Student: The target is the spore coat protein from Cytobacillus, possibly one domain of it, and the binder is an antibody Fv.
Target: MSQRLNEKELDAVIDILKDVVNVHKTLFDDLRPMQEENPNHQMFLLQKEKVEFYQTIIQKLNQQHRKVN
Starting heavy and light chains, each numbered sequentially: VH: QVQLVQSGAELKKPGASVKLSCKASGYTFTDHWISWVKQATGQGLEWIGEIDPEDGEAYYNEKFKGRATLTADKSTSTAYMELRSLRSEDSAVYFCARLGFLDAADIWGTGTTVTVSS VL: DIQMTQSPSSLSASVGDRVTITCKASDHIKSYLAWYQQKPGQAPRLLISGANFLDTGVPSRFSGSGTGKDYTLTISSLQPEDFATYYCQQSRRLPSTFGGGTKVEIK

Folding the sequences together gives this model.
């Protein structure tokens, strides 16, 4: 049986994703000096990709939340 | 380079209408909502409404009582705000802004000044 | 509607001072709070989203905190370029609402 997430469940998921974004953003910022020396620094690019990915998910969930009322 | 470019200043008489444009570039237009914000000279910020460019659904501050209409044109990546039945208190700078993480406005246009004078 | 009460409305401080600005919501906003900086003649600039997430390129002397109804922006060591007006905004419920602003003047 499939069920839609209610407002409380959406808030809980978004709170978890905010913590995930913060972890990757912190790593991303810590690695910036290495990226400046090597633009293809793999760990830096991975953290940046993770931040962008999770931020997009949060944004989509918020948009669905507002449309549901 | 993500940016929102707004149309030029407008001088209007009371009772007229104005339609402001906000052209987006540097990102996928339909991935982000656009909000509109009013700032009268020397005053704070007031939310007018916001629109989802994907389906054109818009939400409004009741204070504008159906005088504001938000639209979006996906083919030109441009959002519009029309404000009808202009009054002197509508004189303000009008900003468009892109909504990002947790609906924070992460990119702002430079604003369009609307002057309503009798 | 959720009212945002921002205080103080203005303040004067010296370079190097710790500055604290508060926003109180009339109902719980669950950290759906943003802080903006606006200099004269310019558009607002995002500083903080989600109560405590510093936006990219914002100096680390800016920080945000708070939960529920009570939120704070802190500038740990005020710099001359921090002369501006600061606004909070809640986006938990429509209509989205701003605080009244805090004008920070550098002595």
Every structure and binding effect here is computed by a model, not measured. The first mutant joins heavy G100S + light L94Y. Heavy G100, in CDR-H3, only grazes target Q59, while light L94, in CDR-L3, packs against target R66. Does predicted binding go up, down, or stay flat?

Tutor: Down, by a large predicted margin, so the starting design remains the working design. The model doesn't settle on a reliable placement for either new side chain. Both are bulkier than what they replace, which may crowd the interface, but the pair can't be separated.

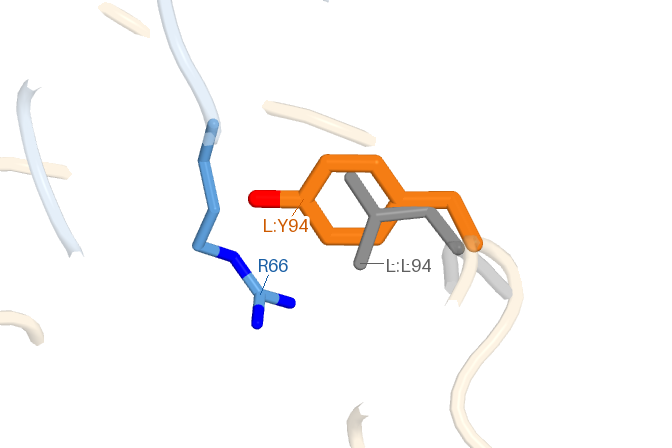
Light L94Y laid onto the earlier design's pose, with the old side chain gray, the new one orange and target R66 blue. Each close-up shows one of several predicted models, with close polar atoms joined by dashes; the text goes by what most predictions agree on, which may be fewer bonds.

Student: Next is heavy G100D + light R93G. The heavy glycine is the one grazing Q59, and light R93, in CDR-L3, forms a salt bridge with target E7. Tighter, looser, or the same?

Tutor: Looser, the model predicts, and the working design stands. The new contacts are again unresolved. Glycine has no charge to offer E7, so a lost salt bridge is a plausible part of the cost.

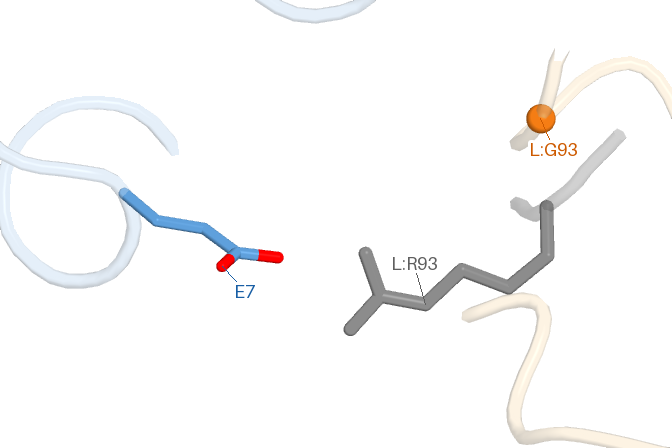
Light R93G near target E7.

Student: Now heavy Y59L + heavy L102V. Y59, in CDR-H2, just brushes target K67, and L102, in CDR-H3, packs on target K18. Is predicted binding lost?

Tutor: Yes, it declines, and neither substitution is kept. The modelled pose is too uncertain to list new contacts. Valine is shorter than leucine, so it perhaps covers less of K18.

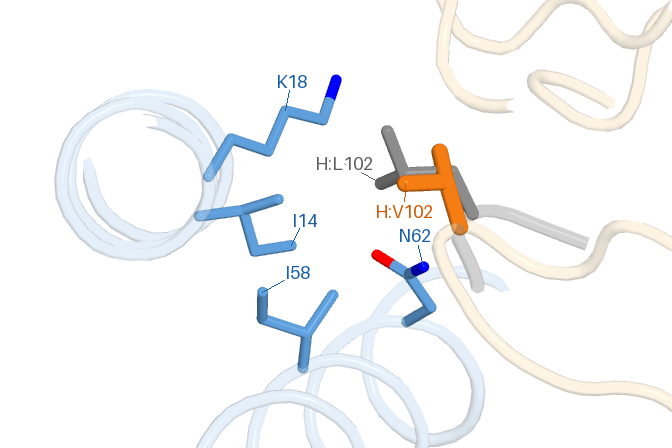
Heavy L102V with target I14, K18, I58 and N62.

Student: The next mutant is heavy D103Q + light G50S. Heavy D103, in CDR-H3, packs on target R66 and forms a salt bridge with it. Light G50, in CDR-L2, has no steady contact. Does the mutant gain or lose affinity?

Tutor: It gains predicted affinity, and both substitutions enter the working design. Heavy Q103 now packs on target N62, and light S50 hydrogen-bonds to K18 and packs on it. Heavy F101 adds packing on Q59 and a backbone hydrogen bond to N62, and the backbone of heavy D31 adds one to Q63. Light K30 loses its salt bridge with D11. A neutral, polar glutamine probably suits N62, while heavy E50 still pairs with R66.

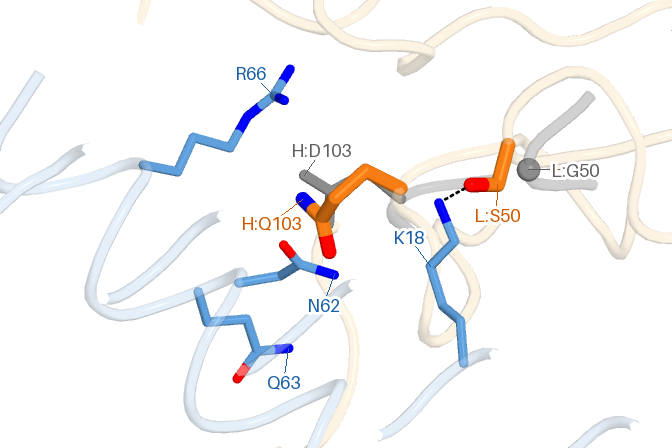
Heavy D103Q and light G50S with target K18, N62, Q63 and R66.

Student: On that design, take heavy L102W + light S91V. Heavy L102 packs on K18, and light S91, in CDR-L3, hydrogen-bonds to R66 through its backbone. Up, down, or flat?

Tutor: Up, according to the prediction, and both are carried forward. Heavy W102 packs on K18 and also on target I58, while light V91 keeps the backbone bond to R66. Some contacts go: heavy F101 leaves I58, light S50 stops packing on K18, and light L54 drops its backbone bond to K25. The larger tryptophan likely helps by reaching greasy I58, though S91V may contribute too.

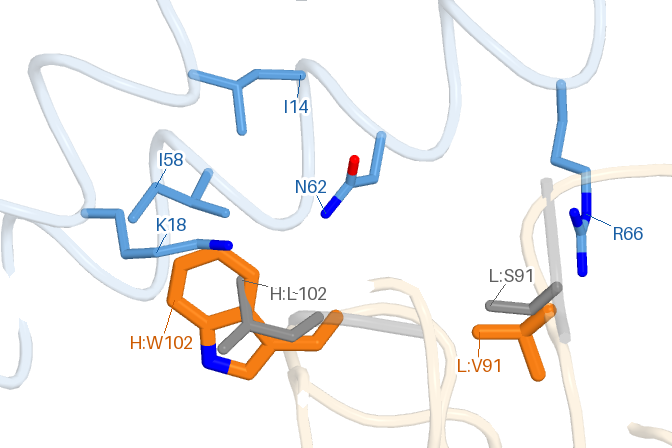
Heavy L102W and light S91V with target I14, K18, I58, N62 and R66.

Student: Then heavy D31T + light F53Y + light R92S. Heavy D31, in CDR-H1, makes backbone hydrogen bonds to Q59 and Q63. Light F53, in CDR-L2, packs on target V21 and K25, and light R92, in CDR-L3, forms salt bridges with E7 and D11. What's the verdict?

Tutor: Looser, as modelled, so none of the three is kept. Heavy T31 holds only the bond to Q59, and light Y53 packs just as F53 did. Light S92 has no steady contact, and neighboring R93 also loses its salt bridge with E7. Removing a positive charge opposite two acids is the likeliest cost, though the three changes come together.

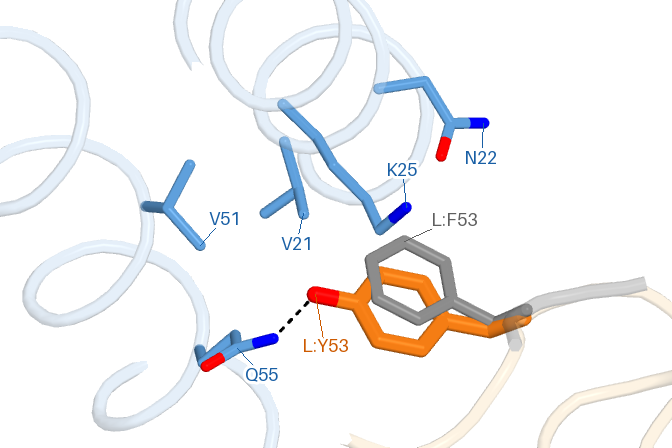
Light F53Y with target V21, N22, K25, V51 and Q55.

Student: What about heavy L99S + heavy W102E + light V91E? Heavy L99, in CDR-H3, grazes Q59, W102 packs on K18 and I58, and light V91 makes its backbone bond to R66. Is predicted binding lost?

Tutor: Yes, it declines, and the working design is unchanged. Heavy S99 still grazes Q59, but E102 hardly reaches K18 and no longer covers I58. Light E91 keeps the backbone bond and adds a salt bridge with R66, and light K30 gains one with D15, while heavy D31 loses Q63. A charged glutamate is probably a poor match for greasy I58, and the added salt bridges don't make up the difference.

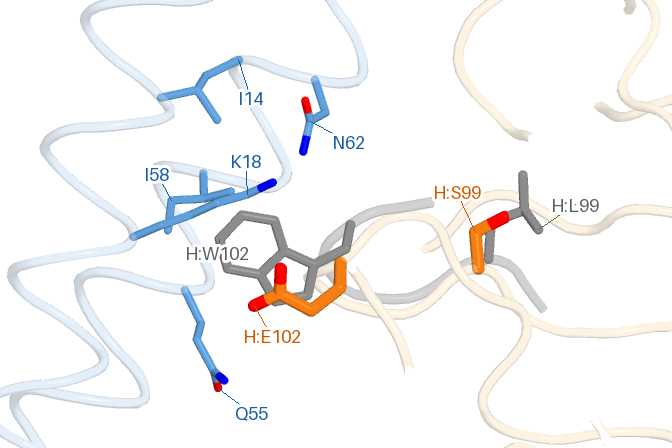
Heavy W102E and L99S with target I14, K18, Q55, I58 and N62.

Student: Next, heavy E50G + light R93G. Heavy E50, in CDR-H2, forms a salt bridge with R66, and light R93 forms one with E7. Does this gain or lose affinity?

Tutor: It loses a great deal of predicted affinity, and the working design stays put. The model gives no trustworthy new pose. Each glycine deletes a charge that faces its opposite on the target, which probably explains much of the drop, but not how it divides between the two.

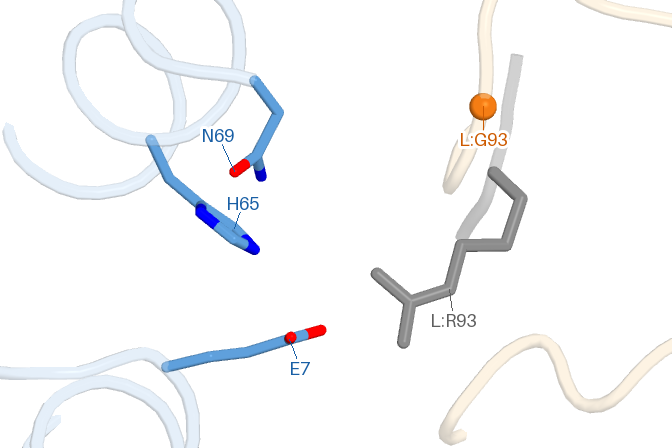
Light R93G with target E7, H65 and N69.

Student: Now heavy D31Q + heavy W33D + heavy F101S. D31 makes backbone bonds to Q59 and Q63. W33, in CDR-H1, packs on Q63, R66 and K67, and F101, in CDR-H3, packs on Q55 and Q59. Up, down, or flat?

Tutor: Down, and steeply, in the model's estimate; nothing is carried forward. Heavy Q31 keeps only Q59. D33 packs on and hydrogen-bonds to Q63 but abandons R66 and K67. S101 still touches Q55 and Q59 and gains a backbone bond to N62. Light Y32 packs on N62, while heavy E57 loses its salt bridge with K67. Two large aromatic side chains give way to small ones, so lost contact area is a reasonable suspect.

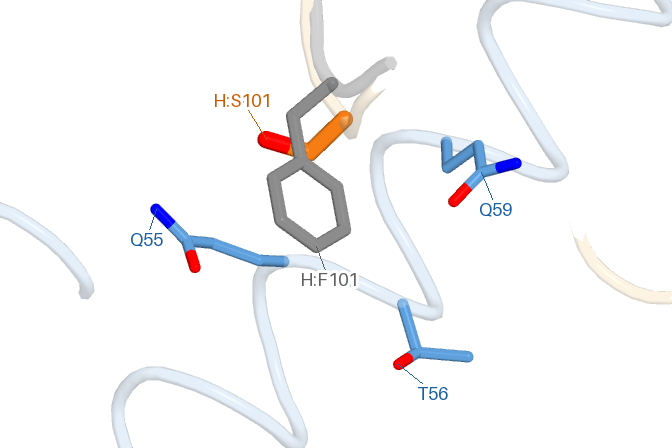
Heavy F101S with target Q55, T56 and Q59.

Student: Try heavy W102L + heavy Q103N + light S50G. W102 packs on K18 and I58, Q103 packs on N62, and light S50 hydrogen-bonds to K18. Tighter, looser, or the same?

Tutor: Tighter, by prediction, and all three join the working design. That returns heavy 102 and light 50 to their starting residues. L102 keeps K18 and I58 and adds a backbone bond to N62, and N103 still packs on N62. Light G50 touches nothing steadily, but light F53 now packs on K18 and N22. Heavy F101 regains I58 and leaves Q59. Leucine is smaller than tryptophan, which may leave F101 room at I58; the three effects aren't separable.

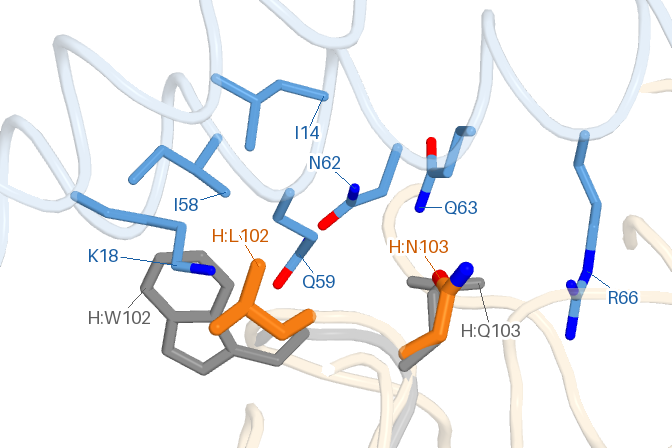
Heavy W102L and Q103N with target I14, K18, I58, Q59, N62, Q63 and R66.

Student: From there, heavy L99M + heavy F101S + heavy L102K. L99 grazes Q59, F101 packs on Q55 and I58, and L102 packs on K18 and I58 with its backbone bonded to N62. Is predicted binding lost?

Tutor: Yes, and the expected decline is large, so the working design holds. The new contacts can't be read with confidence. Lysine at 102 would bring positive charge toward K18, a likely source of repulsion, though losing F101's ring may matter as well.

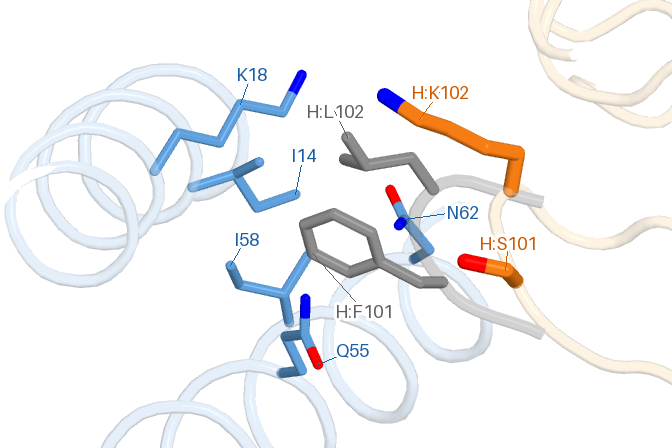
Heavy L102K and F101S with target I14, K18, Q55, I58 and N62.

Student: A light-chain mutant now: S31T + L54Y + V91I. S31, in CDR-L1, grazes K18, L54, in CDR-L2, grazes K25, and V91 makes the backbone bond to R66. Does it gain or lose affinity?

Tutor: It loses predicted affinity, by a wide margin, and is set aside. Yet T31 gains a hydrogen bond to K18, Y54 still grazes K25, and I91 keeps its bond to R66. The contacts don't explain this result.

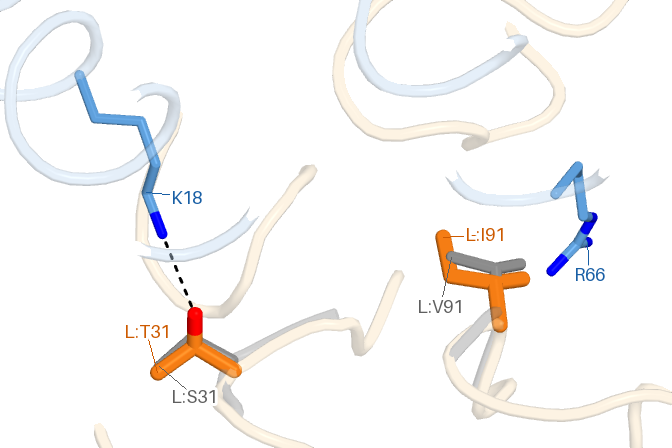
Light V91I and S31T with target K18 and R66.

Student: And heavy L99K + light F53L? Heavy L99 is the residue grazing Q59, and light F53 packs on K18, V21 and N22. Up, down, or flat?

Tutor: Down, with a large predicted loss, and the working design remains. No dependable pose emerges for either residue. Leucine is smaller than phenylalanine and has no ring, so it may cover less of that patch, but L99K could be equally to blame.

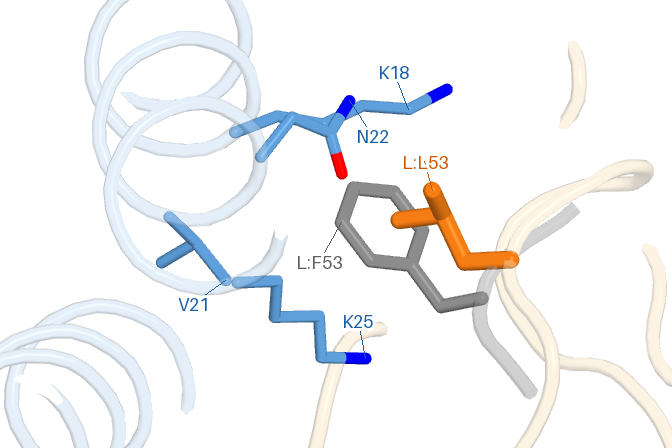
Light F53L with target K18, V21, N22 and K25.

Student: Consider heavy F101Y + heavy N103D + light R92N. F101 packs on Q55 and I58, and N103 packs on N62. Light R92 forms salt bridges with E7 and D11 and hydrogen-bonds to H65. What's the verdict?

Tutor: Looser, on the model's reckoning, and none is adopted. Heavy Y101 adds V21 to its packing, and D103 forms a salt bridge with R66, but light N92 has no steady contact. Light K30 now pairs with E7 and packs on D11, and light Y32 packs on N62. Heavy L102 loses I58 and its bond to N62, and D31 loses Q63. Neutral asparagine can't replace arginine's charge, which probably contributes.

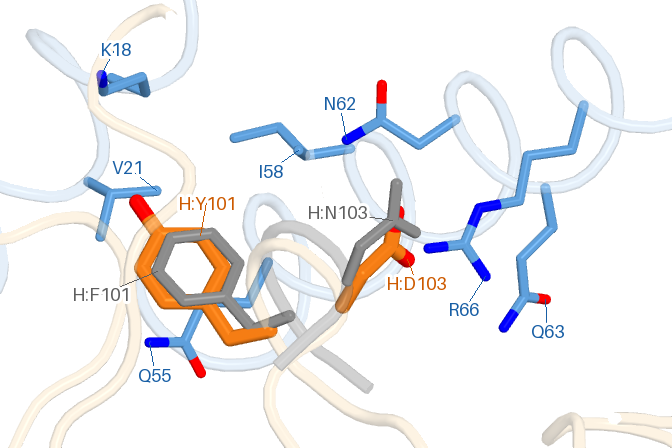
Heavy F101Y and N103D with target K18, V21, Q55, I58, N62, Q63 and R66.

Student: How about heavy L102F + light V91I? L102 packs on K18 and I58 and has the backbone bond to N62, and V91 has its own to R66. Is predicted binding lost?

Tutor: Yes, it declines, and the working design stays. Oddly, F102 keeps all of L102's contacts and adds I14, and I91 keeps the bond to R66. Nothing in the contacts accounts for the drop.

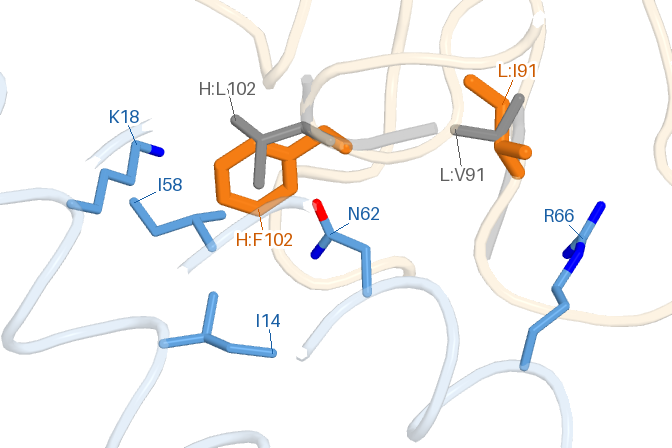
Heavy L102F and light V91I with target I14, K18, I58, N62 and R66.

Student: The same heavy substitution also comes with a different partner: heavy L102F + light Y32F. Light Y32, in CDR-L1, hydrogen-bonds to N62. Does this one gain or lose affinity?

Tutor: It loses much of its predicted affinity, and neither change is kept. F102 packs on K18, Q55 and I58 without the bond to N62. Light F32 packs on I14, I58 and N62, but it has no hydroxyl and can't make tyrosine's hydrogen bond. Heavy N103 and the backbone of light V91 now bond to N62, and light K30 packs on D11. However, D31 loses both backbone bonds and W33 leaves R66. The missing hydroxyl is one likely factor.

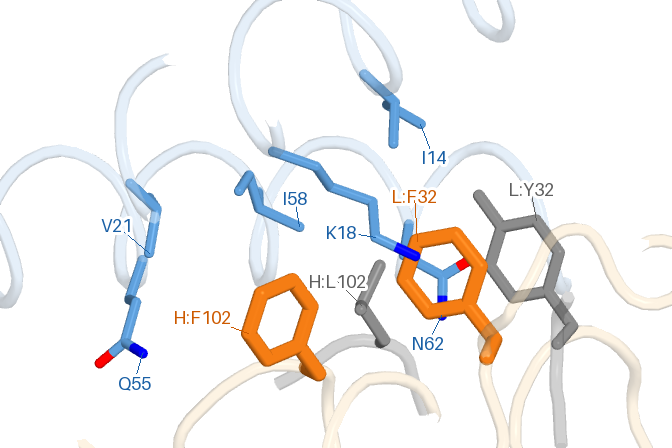
Heavy L102F and light Y32F with target I14, K18, V21, Q55, I58 and N62.

Student: Now heavy G100S + heavy F101Y, where G100 grazes Q59 and F101 packs on Q55 and I58. Up, down, or flat?

Tutor: Down, the model expects, so the working design is unchanged. S100 has no steady contact. Y101 packs on Q55, I58 and Q59 and gains a backbone bond to N62, but L102 loses I58 and its own bond to N62. N103 shifts from N62 to R66, and light Y32 packs on N62. The extra bulk at 100 may disturb the loop, though F101Y changes too.

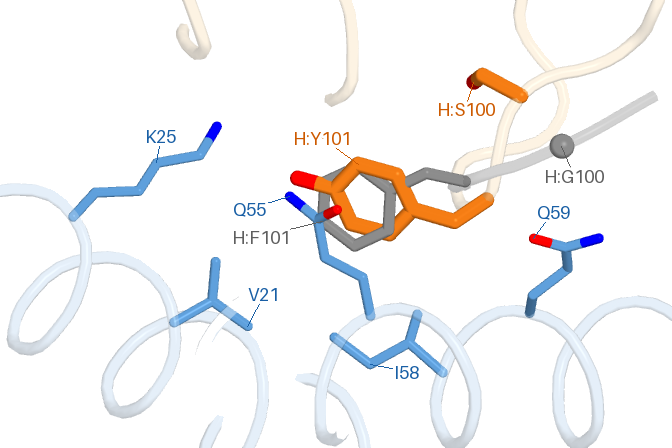
Heavy F101Y and G100S with target V21, K25, Q55, I58 and Q59.

Student: With every mutant compared, which design is best overall?

Tutor: The one that took up heavy W102L + heavy Q103N + light S50G. It is predicted to be far better than the start, from which it differs only by heavy D103N and light S91V.
Best design, heavy and light chains: VH: QVQLVQSGAELKKPGASVKLSCKASGYTFTDHWISWVKQATGQGLEWIGEIDPEDGEAYYNEKFKGRATLTADKSTSTAYMELRSLRSEDSAVYFCARLGFLNAADIWGTGTTVTVSS VL: DIQMTQSPSSLSASVGDRVTITCKASDHIKSYLAWYQQKPGQAPRLLISGANFLDTGVPSRFSGSGTGKDYTLTISSLQPEDFATYYCQQVRRLPSTFGGGTKVEIK

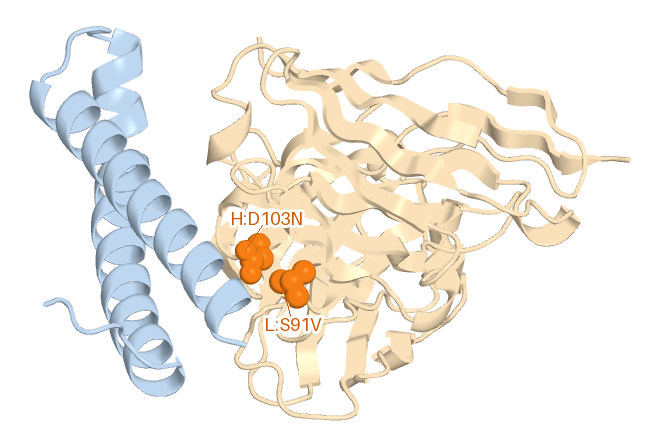
The whole final complex, with the target pale blue, the binder pale orange and the side chains that differ from the start as orange spheres.

Student: So what does this target want from a binder?

Tutor: The predictions favor matching charge at both ends of the site and a snug, greasy fit between them. Heavy-chain acids face R66 and K67: E50 pairs with R66, and D52, D55 and E57 pair with K67. Light R92 and R93 face E7 and D11. Every mutant that removes one of those arginines, or E50, scores worse, always alongside other changes.

In the middle, heavy 101 favors phenylalanine over serine or tyrosine, and light 53 favors it over tyrosine or leucine. Heavy 102 wants a greasy side chain on K18 and I58. Leucine serves best in the final setting; tryptophan appears in an earlier gain, while valine, phenylalanine, glutamate and lysine all appear in losses. Heavy W33 covers Q63, R66 and K67, and light Y32 offers N62 a hydrogen bond.

Heavy 103 seems to suit a neutral polar residue, such as asparagine, beside N62. Heavy 100 is best left as glycine. Light 91 works as valine, but its backbone bond to R66 survives even in losing mutants, so that bond alone guarantees little.

Avoid stripping charges that face their opposites, putting charge at heavy 102, or adding bulk at heavy 100. Because every mutant combines substitutions, these are leanings, not isolated effects, and whether any design really binds is unknown.